Designing a minibinder against a GyrI-like protein from Bacillaceae

A tryptophan on one of the target's helices is the landmark of this site, with a histidine and several methionines nearby and a group of tyrosines and phenylalanines to one side. The target is a GyrI-like domain-containing protein from Bacillaceae, and the binder has 85 residues. Every structure and outcome here is computed, and none is measured.

Target sequence: MNNKTNEMKLEPTIKEMDEMVVVGLECRTSMTEMQKNNPIHGLWMDFMSLENSIPFRKDNNVTYGFCYDENKETGEFVYAAAVEVEKVDQLSDKLVTKTIPAQRYLVFTHKGLISELGKTFGYIFEAWLPQSNYEVVSSASFELYGERFLGPDNDQSETDIYIPIK

Starting binder: EKLRTYRFSVKGLDQSASPFIPILISKLREYFPNVKFKAEFDDDGTLTVYVELAEDTSPWAILGIVLFIYFLIKEIRKLVEKLKQ

The binder begins with its second helix against the target's Trp44, Phe121 and Tyr145, and its first strand along the target's His41, Met45 and Met48. Each trial edits the best binder so far, which I call the reference.

Trial 1 combines Y6R in the first strand with V66T and L67F in the second helix, and is predicted to diminish binding sharply. The original side chains cover the target's His41, Trp44 and Tyr145, while the variant cannot be placed reliably. Added charge, polarity or bulk could each disturb this snug patch.

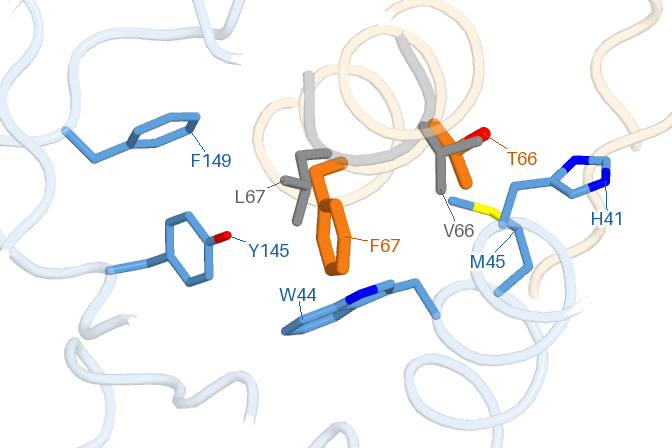
L67F and V66T overlaid on the reference pose near the target's His41, Trp44 and Tyr145, with old side chains gray, new ones orange and target residues blue. Dashes in these pictures mark polar contacts in a single prediction; the text goes by what most predictions agree on, which may be fewer bonds.

Trial 2, P59A and L72T in the second helix, scores above the start. Ala59 keeps the proline's contact with the target's Met34 but not with Gln35, and Thr72 just grazes the target's Pro152. Meanwhile the binder's Thr57 backbone gains a hydrogen bond to Gln35, and its Trp60 reaches the target's Met31. Removing the rigid proline may let the helix tip settle. Both edits enter the reference.

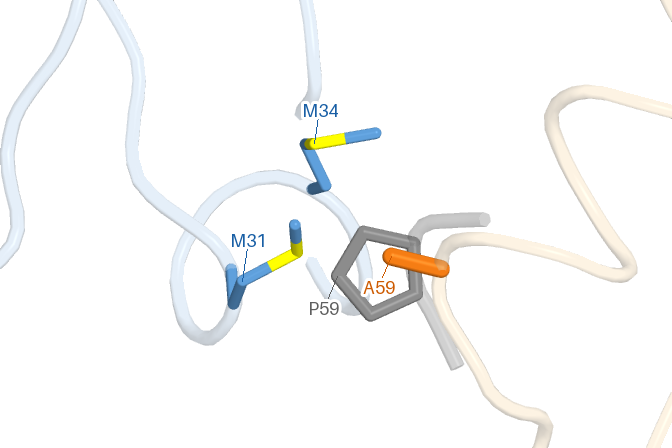
P59A by the target's Met31 and Met34, with the old binder overlaid on the new pose.

In trial 3, the loop edit E55A and the second-helix edit I62L are predicted to be harmless, with no real gain. Position 55 only brushes the target's Gln35 either way, and position 62 trades the target's His41 for Asn38. Both seem tolerant, and the reference stays.

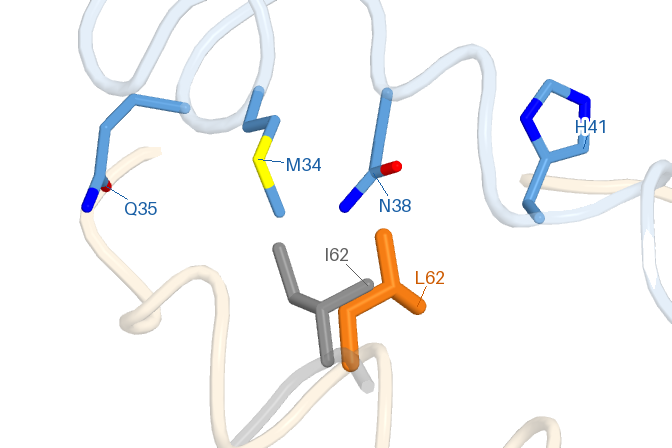
I62L near the target's Gln35, Asn38 and His41.

Trial 4 makes S9Y in the first strand, K27G in the first helix and L63M in the second, and is computed to be strongly unfavorable. Tyr9 is as peripheral as the serine, and Met63 sits closer to the target's Ile40 and Trp44 than the leucine does. Gly27, however, gives up a salt bridge to the target's Asp153 and may loosen its helix. The contacts gained in trial 2 also disappear.

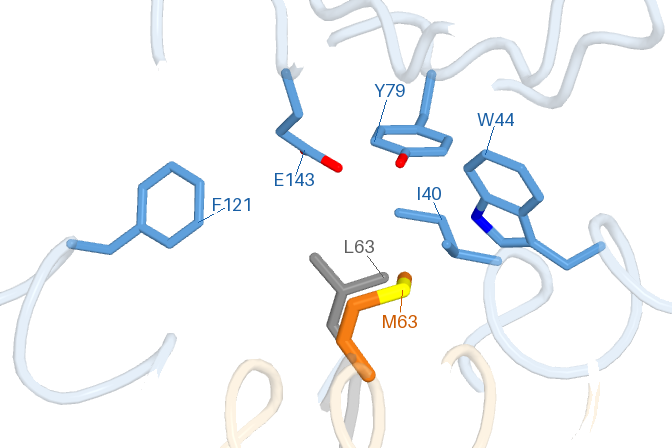
L63M among the target's Ile40, Trp44, Tyr79 and Phe121.

Trial 5, W60Q and V66I in the second helix, scores below the reference. Of the tryptophan's target partners, Met31, Gly118 and Phe121, glutamine retains only Phe121. Ile66 adds the target's Ile40, but the binder's Tyr6 slips off His41 on the target. Lost coverage at 60 or crowding at 66 could be responsible.

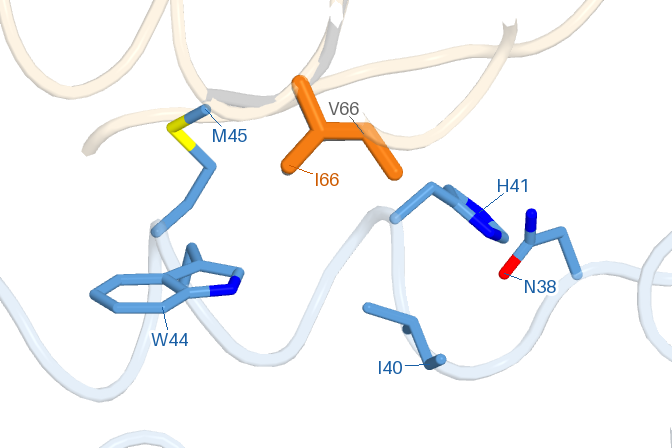
V66I beside the target's Ile40, His41 and Trp44.

Trial 6 pairs K27M with L67E and is predicted to be harmful. Met27 still touches the target's Asp153 but cannot form a salt bridge. Glu67 stays against the target's Trp44 and hydrogen bonds to its Tyr79 and Tyr145, yet lands near its Glu143. Those bonds probably do not repay burying one acid beside another.

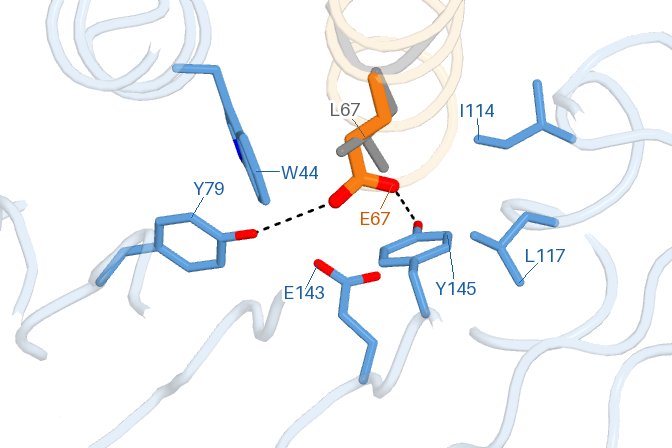
L67E with the target's Trp44, Tyr79, Glu143 and Tyr145.

With L63V, Y70R and R77Q, all in the second helix, trial 7 falls far below the reference and yields no dependable pose. Leu63 and Arg77 make only light contacts in the reference, whereas Tyr70 lies against the target's Trp44 and Met48 and hydrogen bonds to its Glu51. The lost ring is the natural suspect.

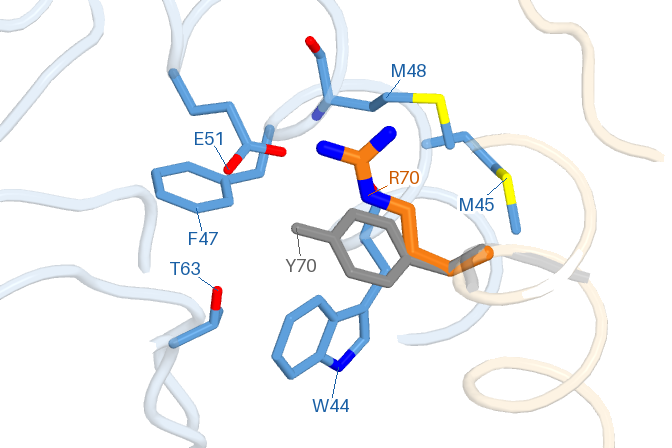
Y70R overlaid on the reference pose near the target's Trp44, Met48 and Glu51.

Trial 8 puts Y70R with the loop edit T57I and the neighboring F71Y, and is predicted to diminish binding greatly. Again the placement is uncertain. Besides replacing Tyr70, it adds a hydroxyl where Phe71 meets the target's Tyr145, Phe149 and Pro152. The repeat suggests that arginine cannot stand in for Tyr70, even with an acid nearby.

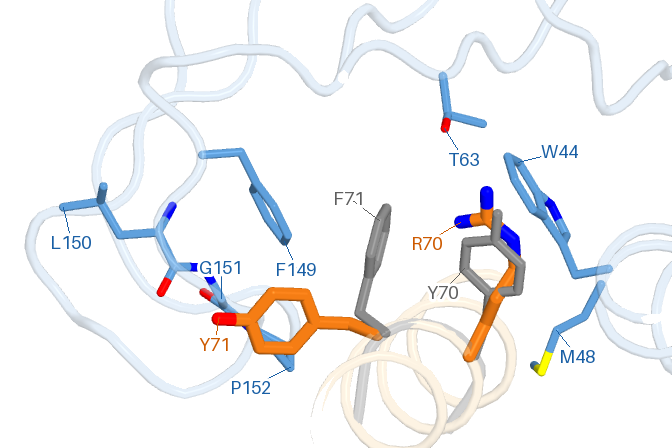
Y70R and F71Y overlaid on the reference pose by the target's Trp44, Met48 and Phe149.

Trial 9, R4G in the first strand plus L67N, is computed to be very unfavorable. In the reference, Arg4 rests against the target's Lys36, and Leu67 against its Trp44 and Tyr145. The variant's own contacts are unresolved, but glycine can weaken a strand and asparagine is a poor partner for that aromatic surface.

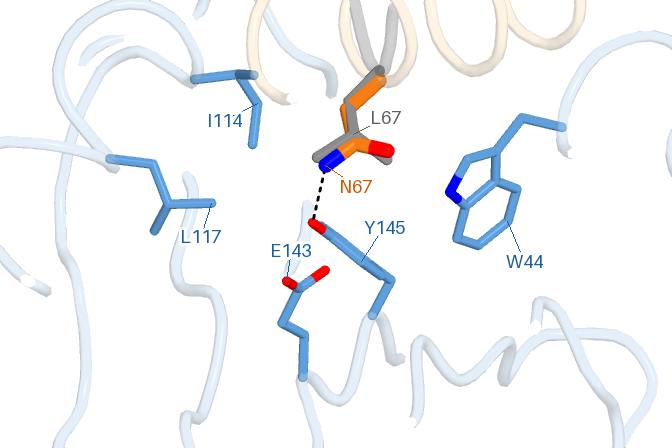
L67N near the target's Trp44, Ile114 and Tyr145.

Y6S, F68L and K74L make up trial 10, which scores far below the reference. The edits remove the first-strand ring at the target's His41, the second-helix ring at its Pro152 and Asp153, and a salt bridge to its Glu51. No trustworthy pose emerges, and the costs cannot be separated.

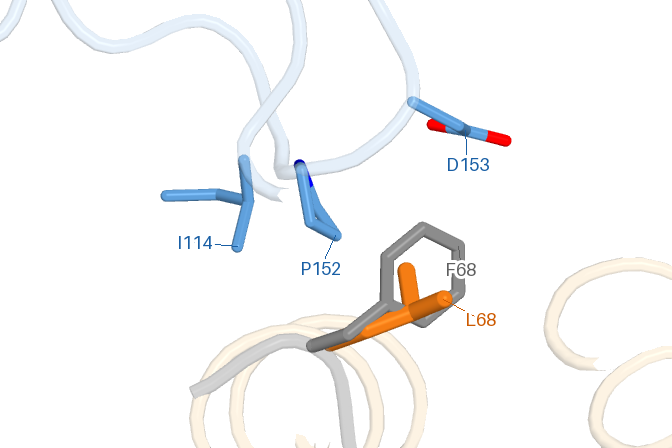
F68L overlaid on the reference pose beside the target's Ile114, Pro152 and Asp153.

Trial 11, I69Y and Y70E, is predicted to be very harmful. Ile69 normally fits against the target's Met45, where tyrosine may be too large, and Glu70 would bring a negative charge toward the target's Glu51. Both explanations are tentative because the variant has no well-defined placement.

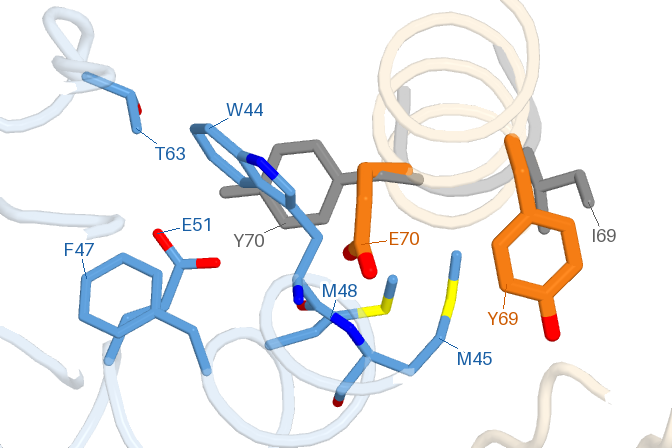
Y70E and I69Y overlaid on the reference pose near the target's Trp44, Met45 and Glu51.

Trial 12 combines the loop edit E55D with F68R and Y70N, and scores below the reference. The binder adopts a different pose, with Asp55 out of steady contact and Arg68 and Asn70 hydrogen bonding to the target backbone at Glu147 and Asn60, respectively. Without the two rings, the helix apparently loses its hold on the original nonpolar surface.

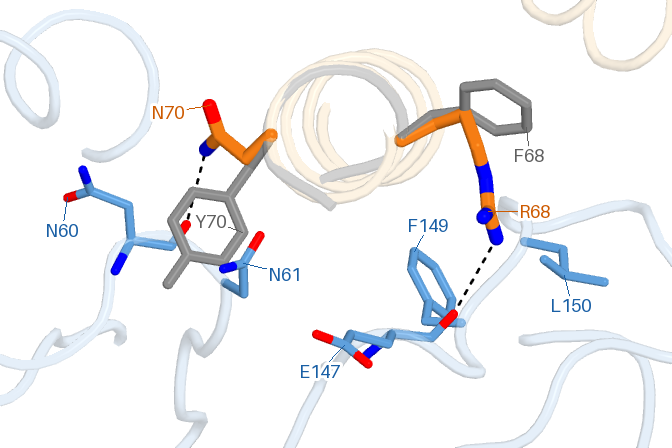
Y70N and F68R near the target's Asn60 and Glu147, with the old binder overlaid on the new pose.

Trial 13 brings Y31A in the first helix together with A61D and L63Y in the second, and is predicted to boost binding. Leu63 only skims a pocket lined by the target's Ile40, Tyr79 and Glu143. Tyr63 fits against those residues and hydrogen bonds to Tyr79 and Glu143, so its ring and hydroxyl suit the mixed lining. It is the likeliest contributor, though not isolated, since Ala31 gives up contact with the target's Leu113 and Asp153, and Asp61 has no steady partner. All three edits carry forward.

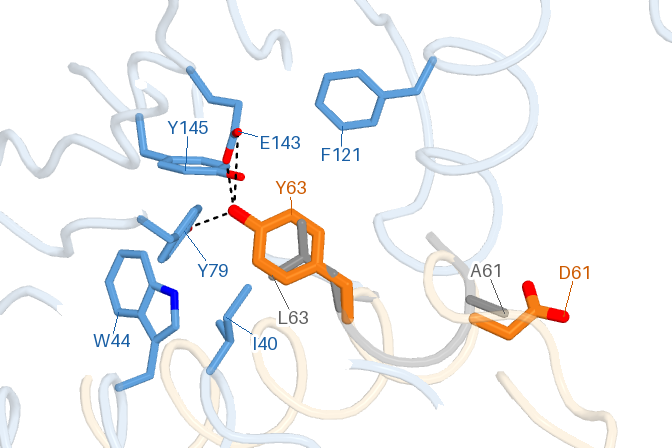
L63Y and A61D, with the target's Ile40, Tyr79, Phe121 and Glu143.

Trial 14, Y70F and R77P, is computed to be strongly unfavorable. Phe70 preserves contact with the target's Trp44 and Met48 but cannot hydrogen bond to its Glu51. Pro77 loses the arginine's contact with Met48 and probably distorts the second helix, so this is no clean test of the hydroxyl.

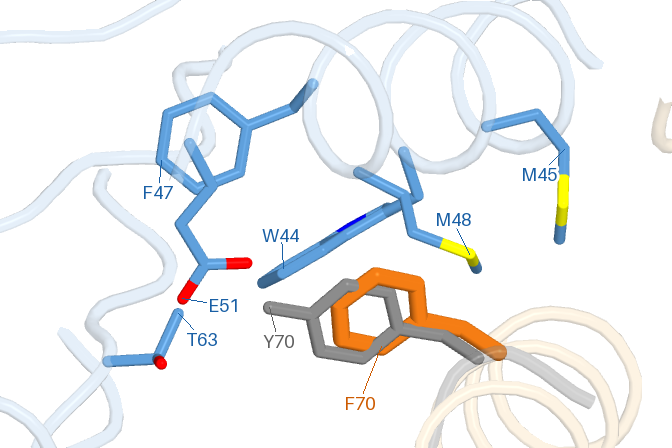
Y70F beside the target's Trp44, Met48 and Glu51.

In trial 15, R7Q in the first strand, F32Q in a loop and F68W are predicted to diminish binding. Gln7 lacks the earlier backbone hydrogen bond to the target's His41, Gln32 leaves the target's Ser115, and Trp68 keeps the target's Pro152 but not Asp153. The binder's Lys27 salt bridge and its hydrogen bonds to the target's Gln35 also go, and new contacts elsewhere apparently fail to compensate.

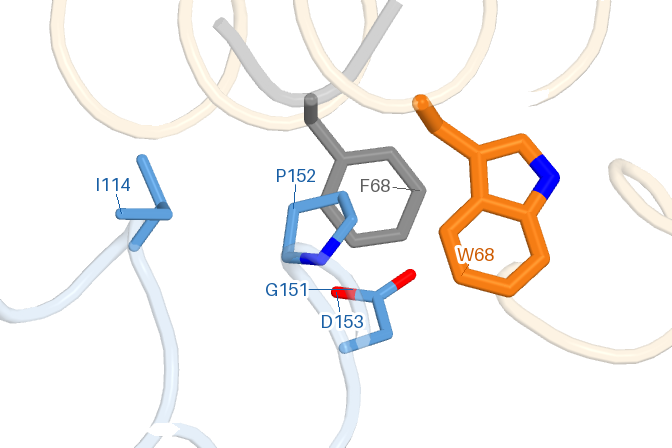
F68W near the target's Ile114, Pro152 and Asp153.

Trial 16 makes E30K in the first helix with V66G and I69V in the second, and scores far above the reference. Val66 wedges against the target's His41 and Trp44, whereas Gly66 forms a backbone hydrogen bond to His41. Val69 keeps the target's Met45, and Lys30 has no steady contact. The binder's Tyr6 now hydrogen bonds to His41 in place of the target's Gln35 backbone, and its Trp60 gains the target's Gly122 and a hydrogen bond to Glu126. Glycine usually destabilizes a helix, but here smaller side chains may allow a closer approach. This becomes the reference.

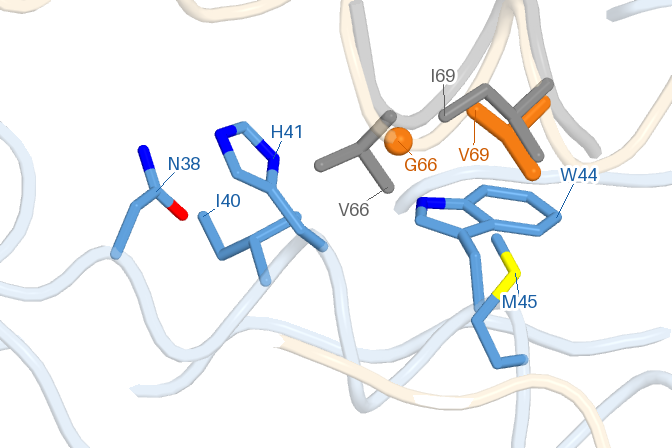
V66G and I69V by the target's His41, Trp44 and Met45.

Trial 17, R7E, the loop edit G12N and W60R, leaves predicted binding about unchanged. Positions 7 and 12 have no steady target contact before or after. Arg60 loses the target's Met31, Phe121 and Phe125, but stays over its Gly118 and Gly122 and forms a salt bridge with its Glu126. Charge pairing seems to offset the lost aromatic contact. The reference is retained.

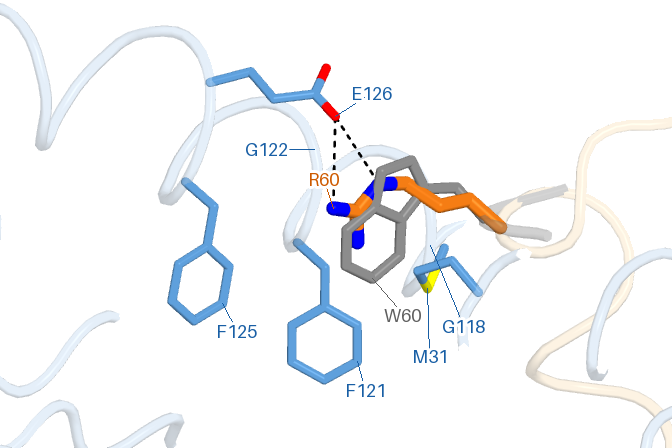
W60R among the target's Gly118, Phe121, Gly122 and Glu126.

Trial 18 combines R4K, F32V and the second-helix edit G64A, and is predicted to be very harmful. Lys4 hydrogen bonds to the target's Lys36 backbone, while Val32 largely withdraws from the target's Ser115. Gly64 only grazes the target's Ile114, but Ala64 presses against its Ser115 and Leu117, and the binder's Tyr6 loses the target's Asn38 and His41. Even a methyl group may be enough to shift such a close fit.

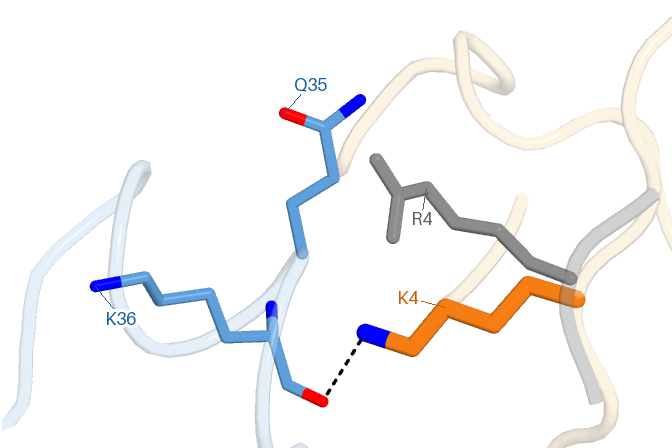
R4K near the target's Gln35 and Lys36, with the old binder overlaid on the new pose.

The best design is therefore the one from trial 16, carrying E30K, Y31A, P59A, A61D, L63Y, V66G, I69V and L72T. It scores far above the start, and its interface is predicted with confidence.

Final binder: EKLRTYRFSVKGLDQSASPFIPILISKLRKAFPNVKFKAEFDDDGTLTVYVELAEDTSAWDIYGIGLFVYFTIKEIRKLVEKLKQ

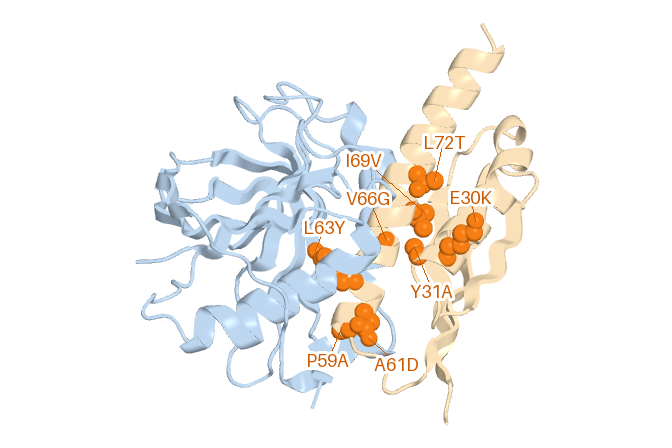
The final complex, with the target pale blue, the binder pale orange and side chains that differ from the start as orange spheres.

The predictions favor a closely seated second helix, although each preference is inferred from grouped edits. On the binder, that means Tyr63 for the target's Tyr79 and Glu143 pocket, nonpolar Leu67 against its Trp44 and Tyr145, and Tyr70 spanning its Trp44, Met48 and Glu51. Phenylalanines at 68 and 71 cover the target's Pro152 loop. Position 60 suits tryptophan or arginine, both able to reach the target's Glu126. Small residues belong between these anchors, with glycine at 64 and 66, alanine at 59 and valine at 69.

Around the helix, the favored binder keeps Tyr6, Phe8 and Val10 along the target's His41, Met45 and Met48, Arg4 at its Lys36 and Phe32 at its Ser115. Lys27 and Lys74 pair with the target's Asp153 and Glu51. The predictions argue against polar or acidic residues at 67, replacing Tyr70, proline within the second helix, and extra bulk where that helix lies closest to the target.